Designing a minibinder against flavodoxin

The target is flavodoxin from Lactobacillales.

Target sequence: MKTLIIYNHPYEGSYNHAILTSVIKGIKKAQGQYEVIDLDKENFNPVMTSADLLGFVKHEAVDPLAKRYAEKIYEADHLVFIFPIWWELMPAMTKGFIDKVIYPGLTYDYGENGISMVSLLPNLKSTTVITTMNTPKVMYHFIYGNA

Starting binder sequence: DVVVSSDEDSNLVFFSTKNSDGSTFSFIILFDDDDDDDDQDFNPKVLEAFFAAIIERDDDEDDAEIFLKALSLLR

Backbone model:
């Protein structure tokens, strides 16, 4: 069992880092394998360029680091994202990872009808997104929205 | 297949669903309360128990059942 963790927070004293530590501890308890991609420590460029958009249309990824991340995802059984909510949105580095890595011809493509999506991730059994918020008002919206 | 869990003491929301290919998507929101150091230990321990159980699972339980068990065991 291989777990790939995509972690995005700029400093180690954060609640998100405590969450990362606990996730790793659980994986180690079960004698699982894991790898962490710490987006703040990578030289990853989160900005979609004109070349990225042309590759999007052609289904040909161009960012070399995005391709290396996809290779790690190909081998993963579990994918985990850990990031804070900033301004009610995910951080730019996490968004850029999604934009460049969750990408046609790289991690998914379309079937013969051109409409149905086909995963290119043969081993992936689960994806878990773990995020944090600092305000009880946001908690009201998620809890009392009559789920 | 969809489970929403909210607990005033744990400050979290859990959502889980299955994709068309049988894989699972789970979404966990943890609320950070600056005034309460004791809650900071509880939510990370829920995640520790959850991930240990996910990896050890025998395929008889889905992610929502495992999460609810982890939450109840730490109460």
């Amino acid at each position: 069992m291989k777990t790939l963790i995509i972690y995005n927070h700029p400093y180690e004293g954060s609640y998100n880092h405590a969450i990362l530590t606990s996730v790793i501890k659980g994986i180690k308890k079960a004698q699982g394998q894991y790898e962490v991609i710490d987006l703040d420590k990578e030289n990853f460029n989160p900005v979609m360029t004109s070349a990225d958009l042309l590759g999007f249309v052609k289904h040909e990824a161009v960012d070399p680091l995005a391709k290396r991340y996809a290779e790690k995802i190909y081998e993963a059984d579990h994918l985990v994202f850990i990031f804070p909510i900033w301004w009610e949105l995910m951080p730019a580095m996490t968004k850029g990872f999604i934009d460049k890595v969750i990408y046609p011809g790289l991690t998914y493509d379309y079937g013969e009808n051109g409409i149905s999506m086909v995963s290119l991730l043969p081993n992936l059994k689960s994806t878990t997104v773990i995020t944090t918020m600092n305000t009880p008002k946001v908690m009201y919206h998620f809890i009392y929205g009559n789920a | 297949d969809v489970v929403v869990s909210s607990d005033e003491d744990s400050n979290l929301v859990f959502f889980s669903t299955k994709n068309s290919d049988g894989s699972t998507f789970s979404f966990i929101i943890l609320f950070d309360d600056d005034d309460d150091d004791d809650d900071q230990d509880f939510n990370p321990k829920v995640l520790e128990a959850f991930f240990a159980a996910i990896i050890e699972r025998d395929d008889d339980e889905d992610d929502a059942e495992i999460f609810l068990k982890a939450l109840s065991l730490l109460r």

All structures and outcomes described here are computed rather than measured, so they are plausible but unverified.

The first trial combines Leu30→Ile and Asp32→Tyr, which seem to leave predicted complex formation unaffected relative to the starting design, the initial parent sequence. Both positions lie on the binder's third strand, which pairs with a target strand through backbone hydrogen bonds. Ile30 keeps leucine's contact with target Ile19 but loses target Tyr15. Tyr32 also gives up Tyr15, while laying its ring against target Thr132, Met133 and Asn134. Gains and losses may cancel, and the parent stays.

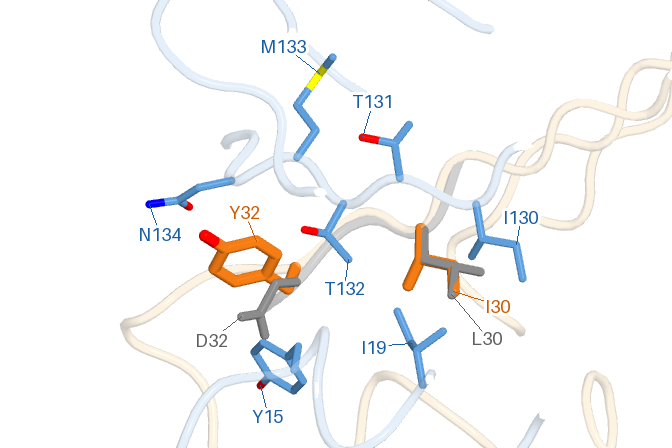
Leu30→Ile and Asp32→Tyr near target Tyr15, Ile19 and Ile130 to Asn134, with old side chains gray, new ones orange and target residues blue. In every panel, a dashed line is a polar contact in that particular model; the text counts only contacts that most of the models share.

Between the parent sequence and the Ser23→Leu, Ile28→Asp variant, the better predicted binder is the parent, by far. The variant has no reliable docked position. In the parent, Ser23 touches target Lys125, while Ile28, midway along the pairing strand, rests on target Thr128 and Ile130. Burying a carboxylate there is probably costly, though the two edits cannot be separated.

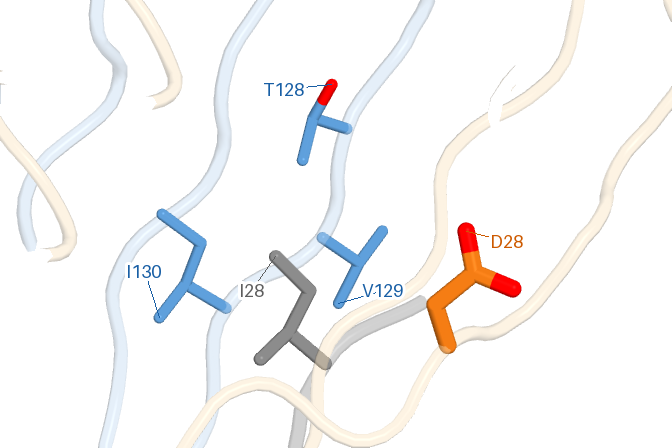
Ile28→Asp near target Thr128, Val129 and Ile130, with the variant laid onto the parent's pose.

Asp7→Ala, Phe31→Leu and Glu48→Ser together bring a large predicted loss. No convincing complex forms. Asp7 has no lasting target contact in the parent, but Phe31 covers target Met133 and Met139. Glu48, on the binder's first helix, lies against target Ser22 and Lys25 and forms a salt bridge with target Lys29. Serine has neither its reach nor its charge, and leucine offers less surface than phenylalanine; either could matter.

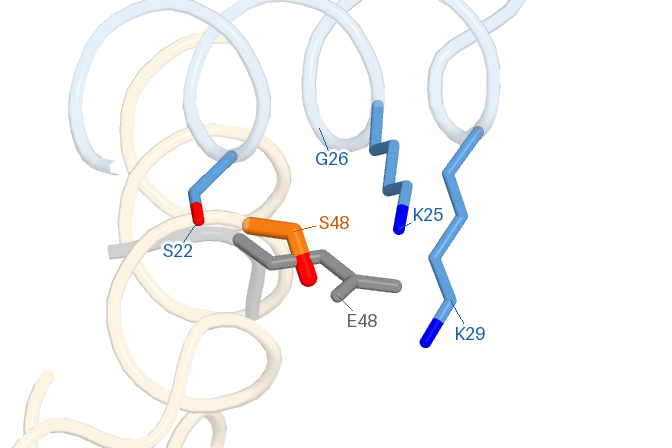
Glu48→Ser near target Ser22, Lys25, Gly26 and Lys29.

Relative to the parent sequence, Phe25→Leu, Ile28→Ala and Glu56→Tyr seem to disfavor complex formation in the model. The binder shifts. Leu25 keeps target Thr127 but loses Val129, and Ala28 retains its backbone hydrogen bonds while losing the packing on target Thr128 and Ile130. On the helix, Tyr56 adds target Met1 and His78 to the existing Ala30 contact. These peripheral additions apparently cannot make up for thinner packing along the strand.

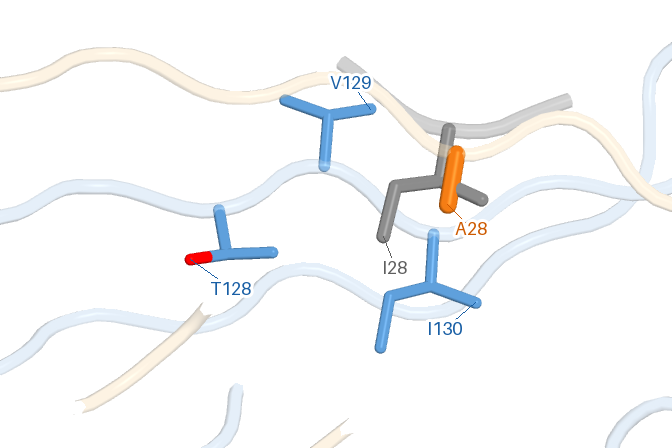
Ile28→Ala near target Thr128, Val129 and Ile130.

Set against the Thr24→Val, Glu48→Asp variant, the parent sequence is expected to bind far better. The model cannot place the variant with confidence. Thr24 bonds to target Lys125 and Thr127 through its backbone, which valine could also do in principle. Aspartate keeps the charge of Glu48 but is one methylene shorter, so reach toward the target lysines may matter as well as charge.

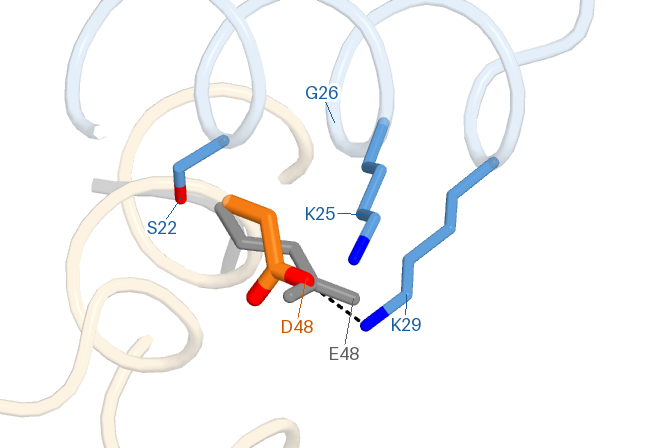
Glu48→Asp near target Ser22, Lys25, Gly26 and Lys29.

For Ile29→Arg, Leu47→Phe and Ala52→Gly, the computed verdict is a loss. Arg29 trades isoleucine's contacts with target Thr131, Met133 and Phe142 for one with target Ile85. On the helix, Phe47 keeps target Ile19 and Ile130 and adds Val23, while Gly52 only grazes the target Gly26 that alanine sits against. A charge on a largely nonpolar patch and a flexible glycine within a helix are both plausible costs.

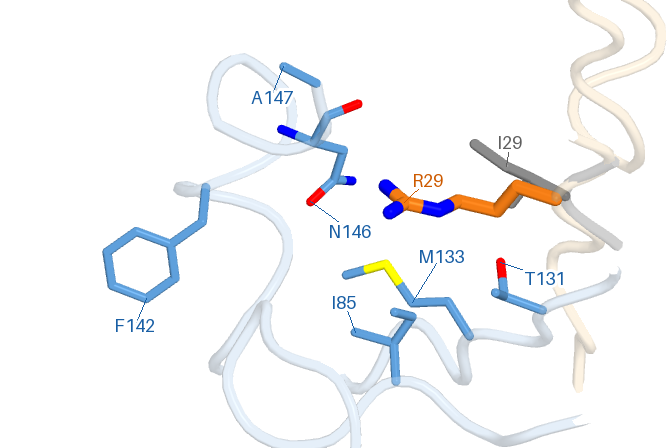
Ile29→Arg near target Ile85, Thr131, Met133 and Phe142.

Compared with the parent sequence, Phe27→Met, Ile29→Val and Ile55→Met appear to leave predicted binding unchanged. Met27 holds target Val129 but loses Thr131, and Val29 keeps target Thr131 and Met133 but loses Phe142. On the helix, Met55 stays on target Ile27 and Ala30, exchanging Met1 and Gly32 for His78. All three remain hydrophobic, which may explain the tolerance. The parent is retained.

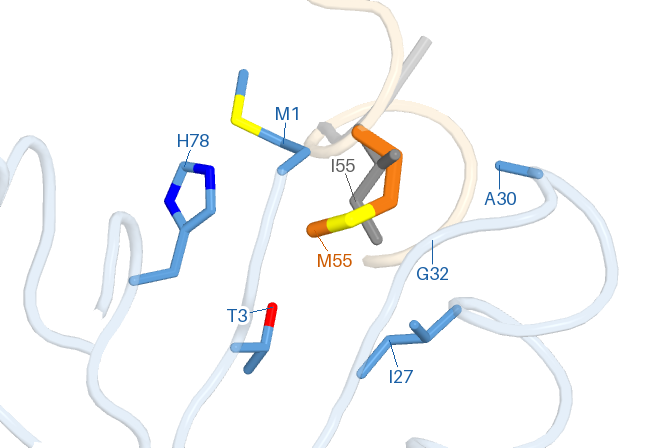
Ile55→Met near target Met1, Ile27, Ala30, Gly32 and His78.

Of the parent sequence and the Phe27→Ile, Pro44→Leu variant, the better predicted binder is the variant. Binder Ile27 makes only glancing contact with target Val129, less than phenylalanine does. Pro44 touches target Tyr15 and has a backbone hydrogen bond to target Ser22; Leu44 loses that bond but spreads over target Tyr15, Ala18, Ile19 and Ser22. Fuller coverage of this target helix is a likely benefit, although isoleucine's preference for strands may also help. Both edits enter the parent.

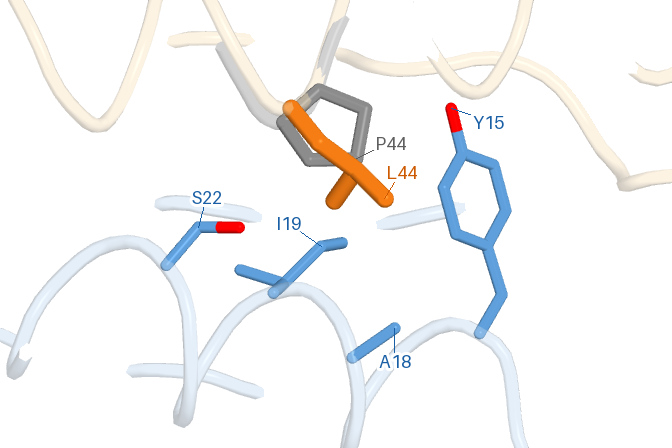
Pro44→Leu near target Tyr15, Ala18, Ile19 and Ser22.

Phe25→Gln with Ile28→Glu gives a large computed loss. The binder adopts a different pose. Gln25 has no persistent contact in place of phenylalanine's packing on target Thr127 and Val129. Glu28 leaves target Thr128 and Ile130, loses its backbone pairing and merely brushes target Tyr140. Polar replacements at both sites seem unable to hold the strand in place.

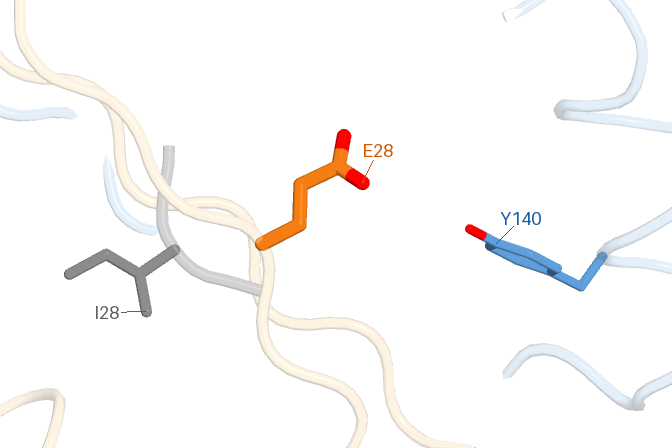
Ile28→Glu near target Tyr140, with the old binder laid onto the new pose.

Relative to the parent sequence, Leu47→Asp and Ala52→Ile are predicted to disfavor complex formation strongly. No dependable pose emerges. Leu47 normally lies against target Ile19 and Ile130, a greasy setting ill suited to aspartate. Ala52 faces target Gly26, where the two helices may approach too closely to admit a branched side chain.

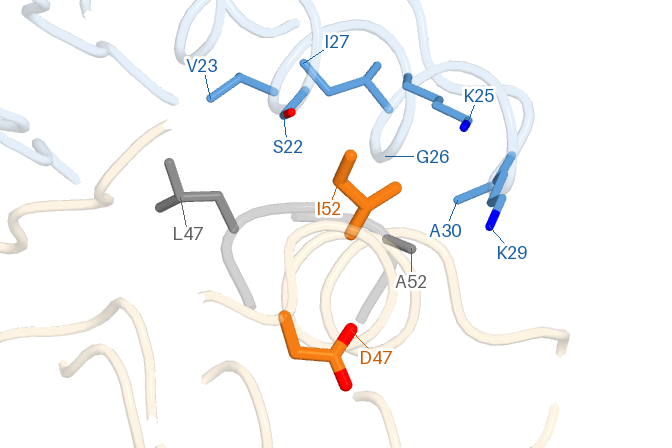
Ala52→Ile and Leu47→Asp near target Ser22, Val23, Gly26 and Ala30, with the variant laid onto the parent's pose.

The parent sequence is also compared with an Ile28→Met, Asp32→Leu, Asp34→Thr variant, and the parent is the better predicted binder. The strand pairing slips by two residues. Met28 bonds to target Thr127 and Val129 instead of Val129 and Thr131, and loses isoleucine's packing. Leu32 moves onto target Ile19 and Ile130, while Thr34, at a previously unengaged loop position, takes up backbone bonding with target Met133. Binder Thr24 loses its bonds at the other end, so the new register probably sacrifices more than it gains.

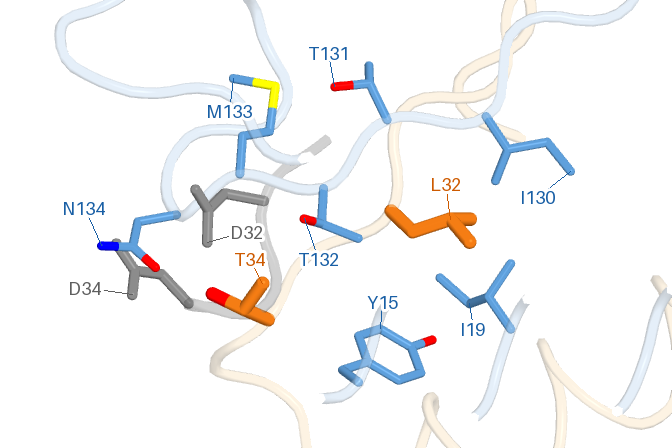
Asp32→Leu and Asp34→Thr near target Ile19 and Ile130 to Asn134, with the old binder laid onto the new pose.

With Ile28→Arg, Glu56→Asp and Arg57→Phe, the prediction is a large loss. The variant finds no well-defined position on the target. In the parent, Glu56 touches target Ala30 and the loop residue Arg57 skims target His78, both at the margin. Arginine at the central position 28 is the likelier culprit, suggesting that the surface of target Thr128 and Ile130 suits positive charge no better than negative.

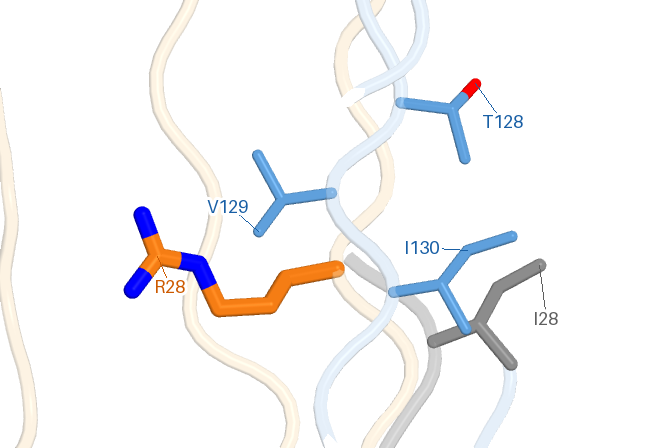
Ile28→Arg near target Thr128, Val129 and Ile130.

Against the parent sequence, Phe25→Leu, Ile54→Val and Ile55→Ala seem to leave modelled complex formation unaffected. Leu25 again loses target Val129. Val54 loosens its contact with target His78, and Ala55 leaves target Ile27 and hardly reaches Met1 and Ala30. Meanwhile, binder Ile27 and Ile29 settle onto target Val129 and Thr131, perhaps compensating. The parent stays, and the tolerance of Leu25 here suggests that the other edits accounted for its earlier setback.

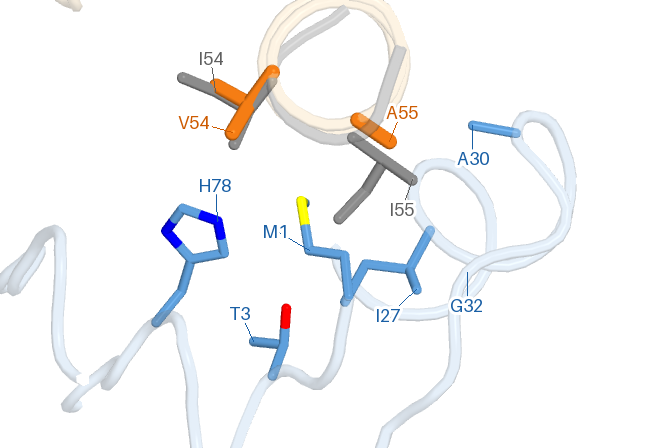
Ile55→Ala and Ile54→Val near target Met1, Ile27, Ala30 and His78.

Of the parent sequence and the Phe51→Tyr, Glu56→His variant, neither is predicted to bind better. Phe51 projects from the helix among target Val23, Val80, Thr128 and Ile130. Tyrosine loses Thr128 but keeps the rest and adds target Gly26 and Ile27, so the site appears to accept either ring. His56 stays against target Ala30 and adds a hydrogen bond to its backbone, without evident net benefit. Neither edit is kept.

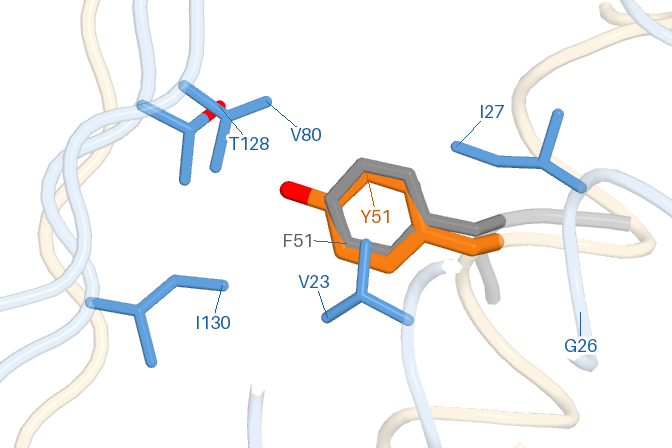
Phe51→Tyr near target Val23, Gly26, Ile27, Val80, Thr128 and Ile130.

The computed result for Ser26→Asp and Ala52→Val is a large loss. The pose shifts, and Asp26 loses serine's backbone bonds to target Thr127 and Val129; binder Thr24 comes unpaired too. Val52 keeps target Gly26 and adds Lys29. Aspartate is a poor strand former and may unzip this end of the pairing, while valine may push the helices apart.

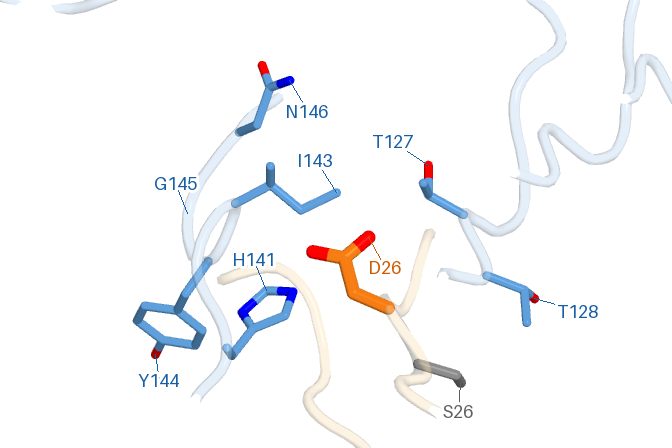
Ser26→Asp near target Thr127, Ile143, Tyr144 and Gly145.

Relative to the parent sequence, Ser6→Val, Thr24→Gln and Asp32→Tyr seem to favor complex formation in the prediction. Position 6, on the binder's first strand, makes no lasting target contact before or after. Gln24 preserves the backbone bonds and adds contact with target Ser126. Tyr32 keeps aspartate's backbone bond to target Met133 and adds packing on target Tyr15, Thr132, Met133 and Asn134. The ring plausibly helps, but it gave no net gain alongside Ile30, and no variant isolates it. All three edits are carried forward.

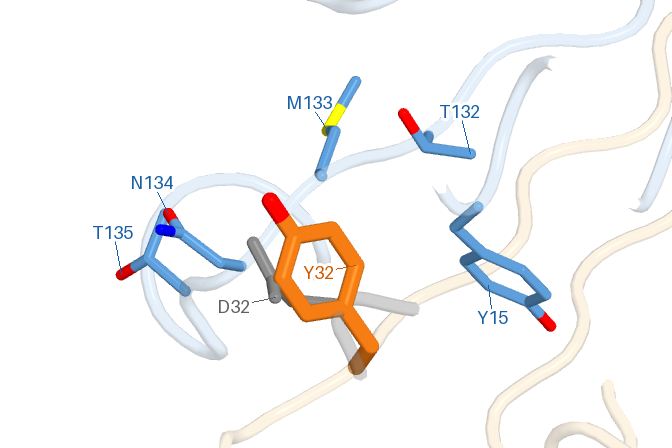
Asp32→Tyr near target Tyr15 and Thr132 to Thr135.

Between the parent sequence and the Asp34→Glu, Asn43→Val variant, the variant is expected to be the better binder. Loop position 34 remains without a steady partner, and helix position 43 only brushes target Tyr15 with either side chain. A few contacts elsewhere lapse, including that of binder Gln24 with target Ser126. The contacts do not explain the improvement. This variant becomes the parent.

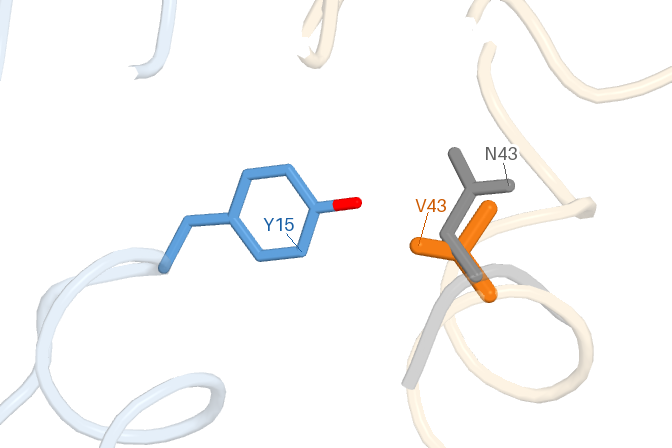
Asn43→Val near target Tyr15.

Ile28→Asp with Phe50→His produces a large predicted loss. No credible docked structure results. In the parent, Phe50 on the helix only grazes target Thr128, whereas Ile28 packs against target Thr128 and Ile130. Aspartate at position 28 has now failed with two different companion edits, which strengthens the inference that this site rejects charge. The parent is retained.

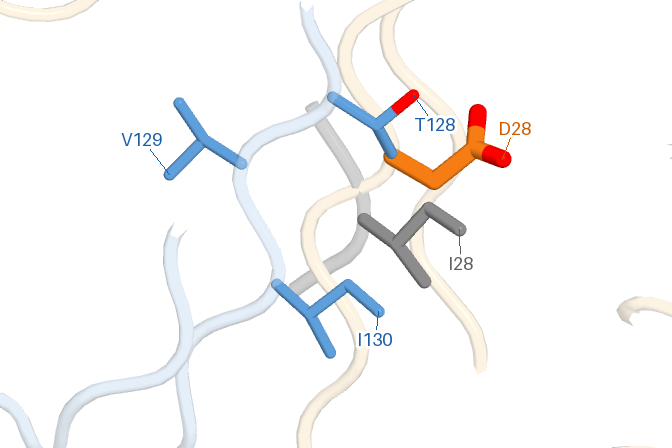
Ile28→Asp near target Thr128, Val129 and Ile130, with the variant laid onto the parent's pose.

The best design overall carries Ser6→Val, Thr24→Gln, Phe27→Ile, Asp32→Tyr, Asp34→Glu, Asn43→Val and Pro44→Leu. It is predicted to bind far better than the starting design, with a confidently modelled interface.

Final binder sequence: DVVVSVDEDSNLVFFSTKNSDGSQFSIIILFYDEDDDDDQDFVLKVLEAFFAAIIERDDDEDDAEIFLKALSLLR

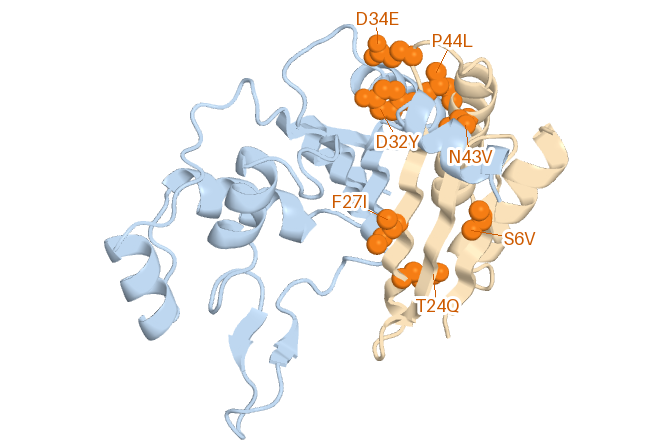
The final complex, with the target pale blue, the binder pale orange and side chains that differ from the start shown as orange spheres.

The predictions favor a binder that pairs a strand with target Lys125 to Thr135 and lays a helix alongside. The backbones of binder positions 24, 26, 28, 30 and 32 supply the pairing. Isoleucine is preferred at 28, over target Thr128 and Ile130: every variant replacing it fares worse, although always in company with other edits. Hydrophobic side chains suit 25, 27, 29, 30 and 31, and the best design places tyrosine at 32, beside target Tyr15.

On the helix, the predictions favor leucine at 44 and 47 against target Ile19, an aromatic ring at 51, alanine at 52 opposite target Gly26, and glutamate at 48, which pairs with target Lys25 in the final model. Positions 54 to 56 appear more forgiving. The changes to avoid, judging from these combined edits, are charges at 26, 28, 29 or 47, a shorter side chain at 48, glycine or branched residues at 52, and anything that slides the strand out of register.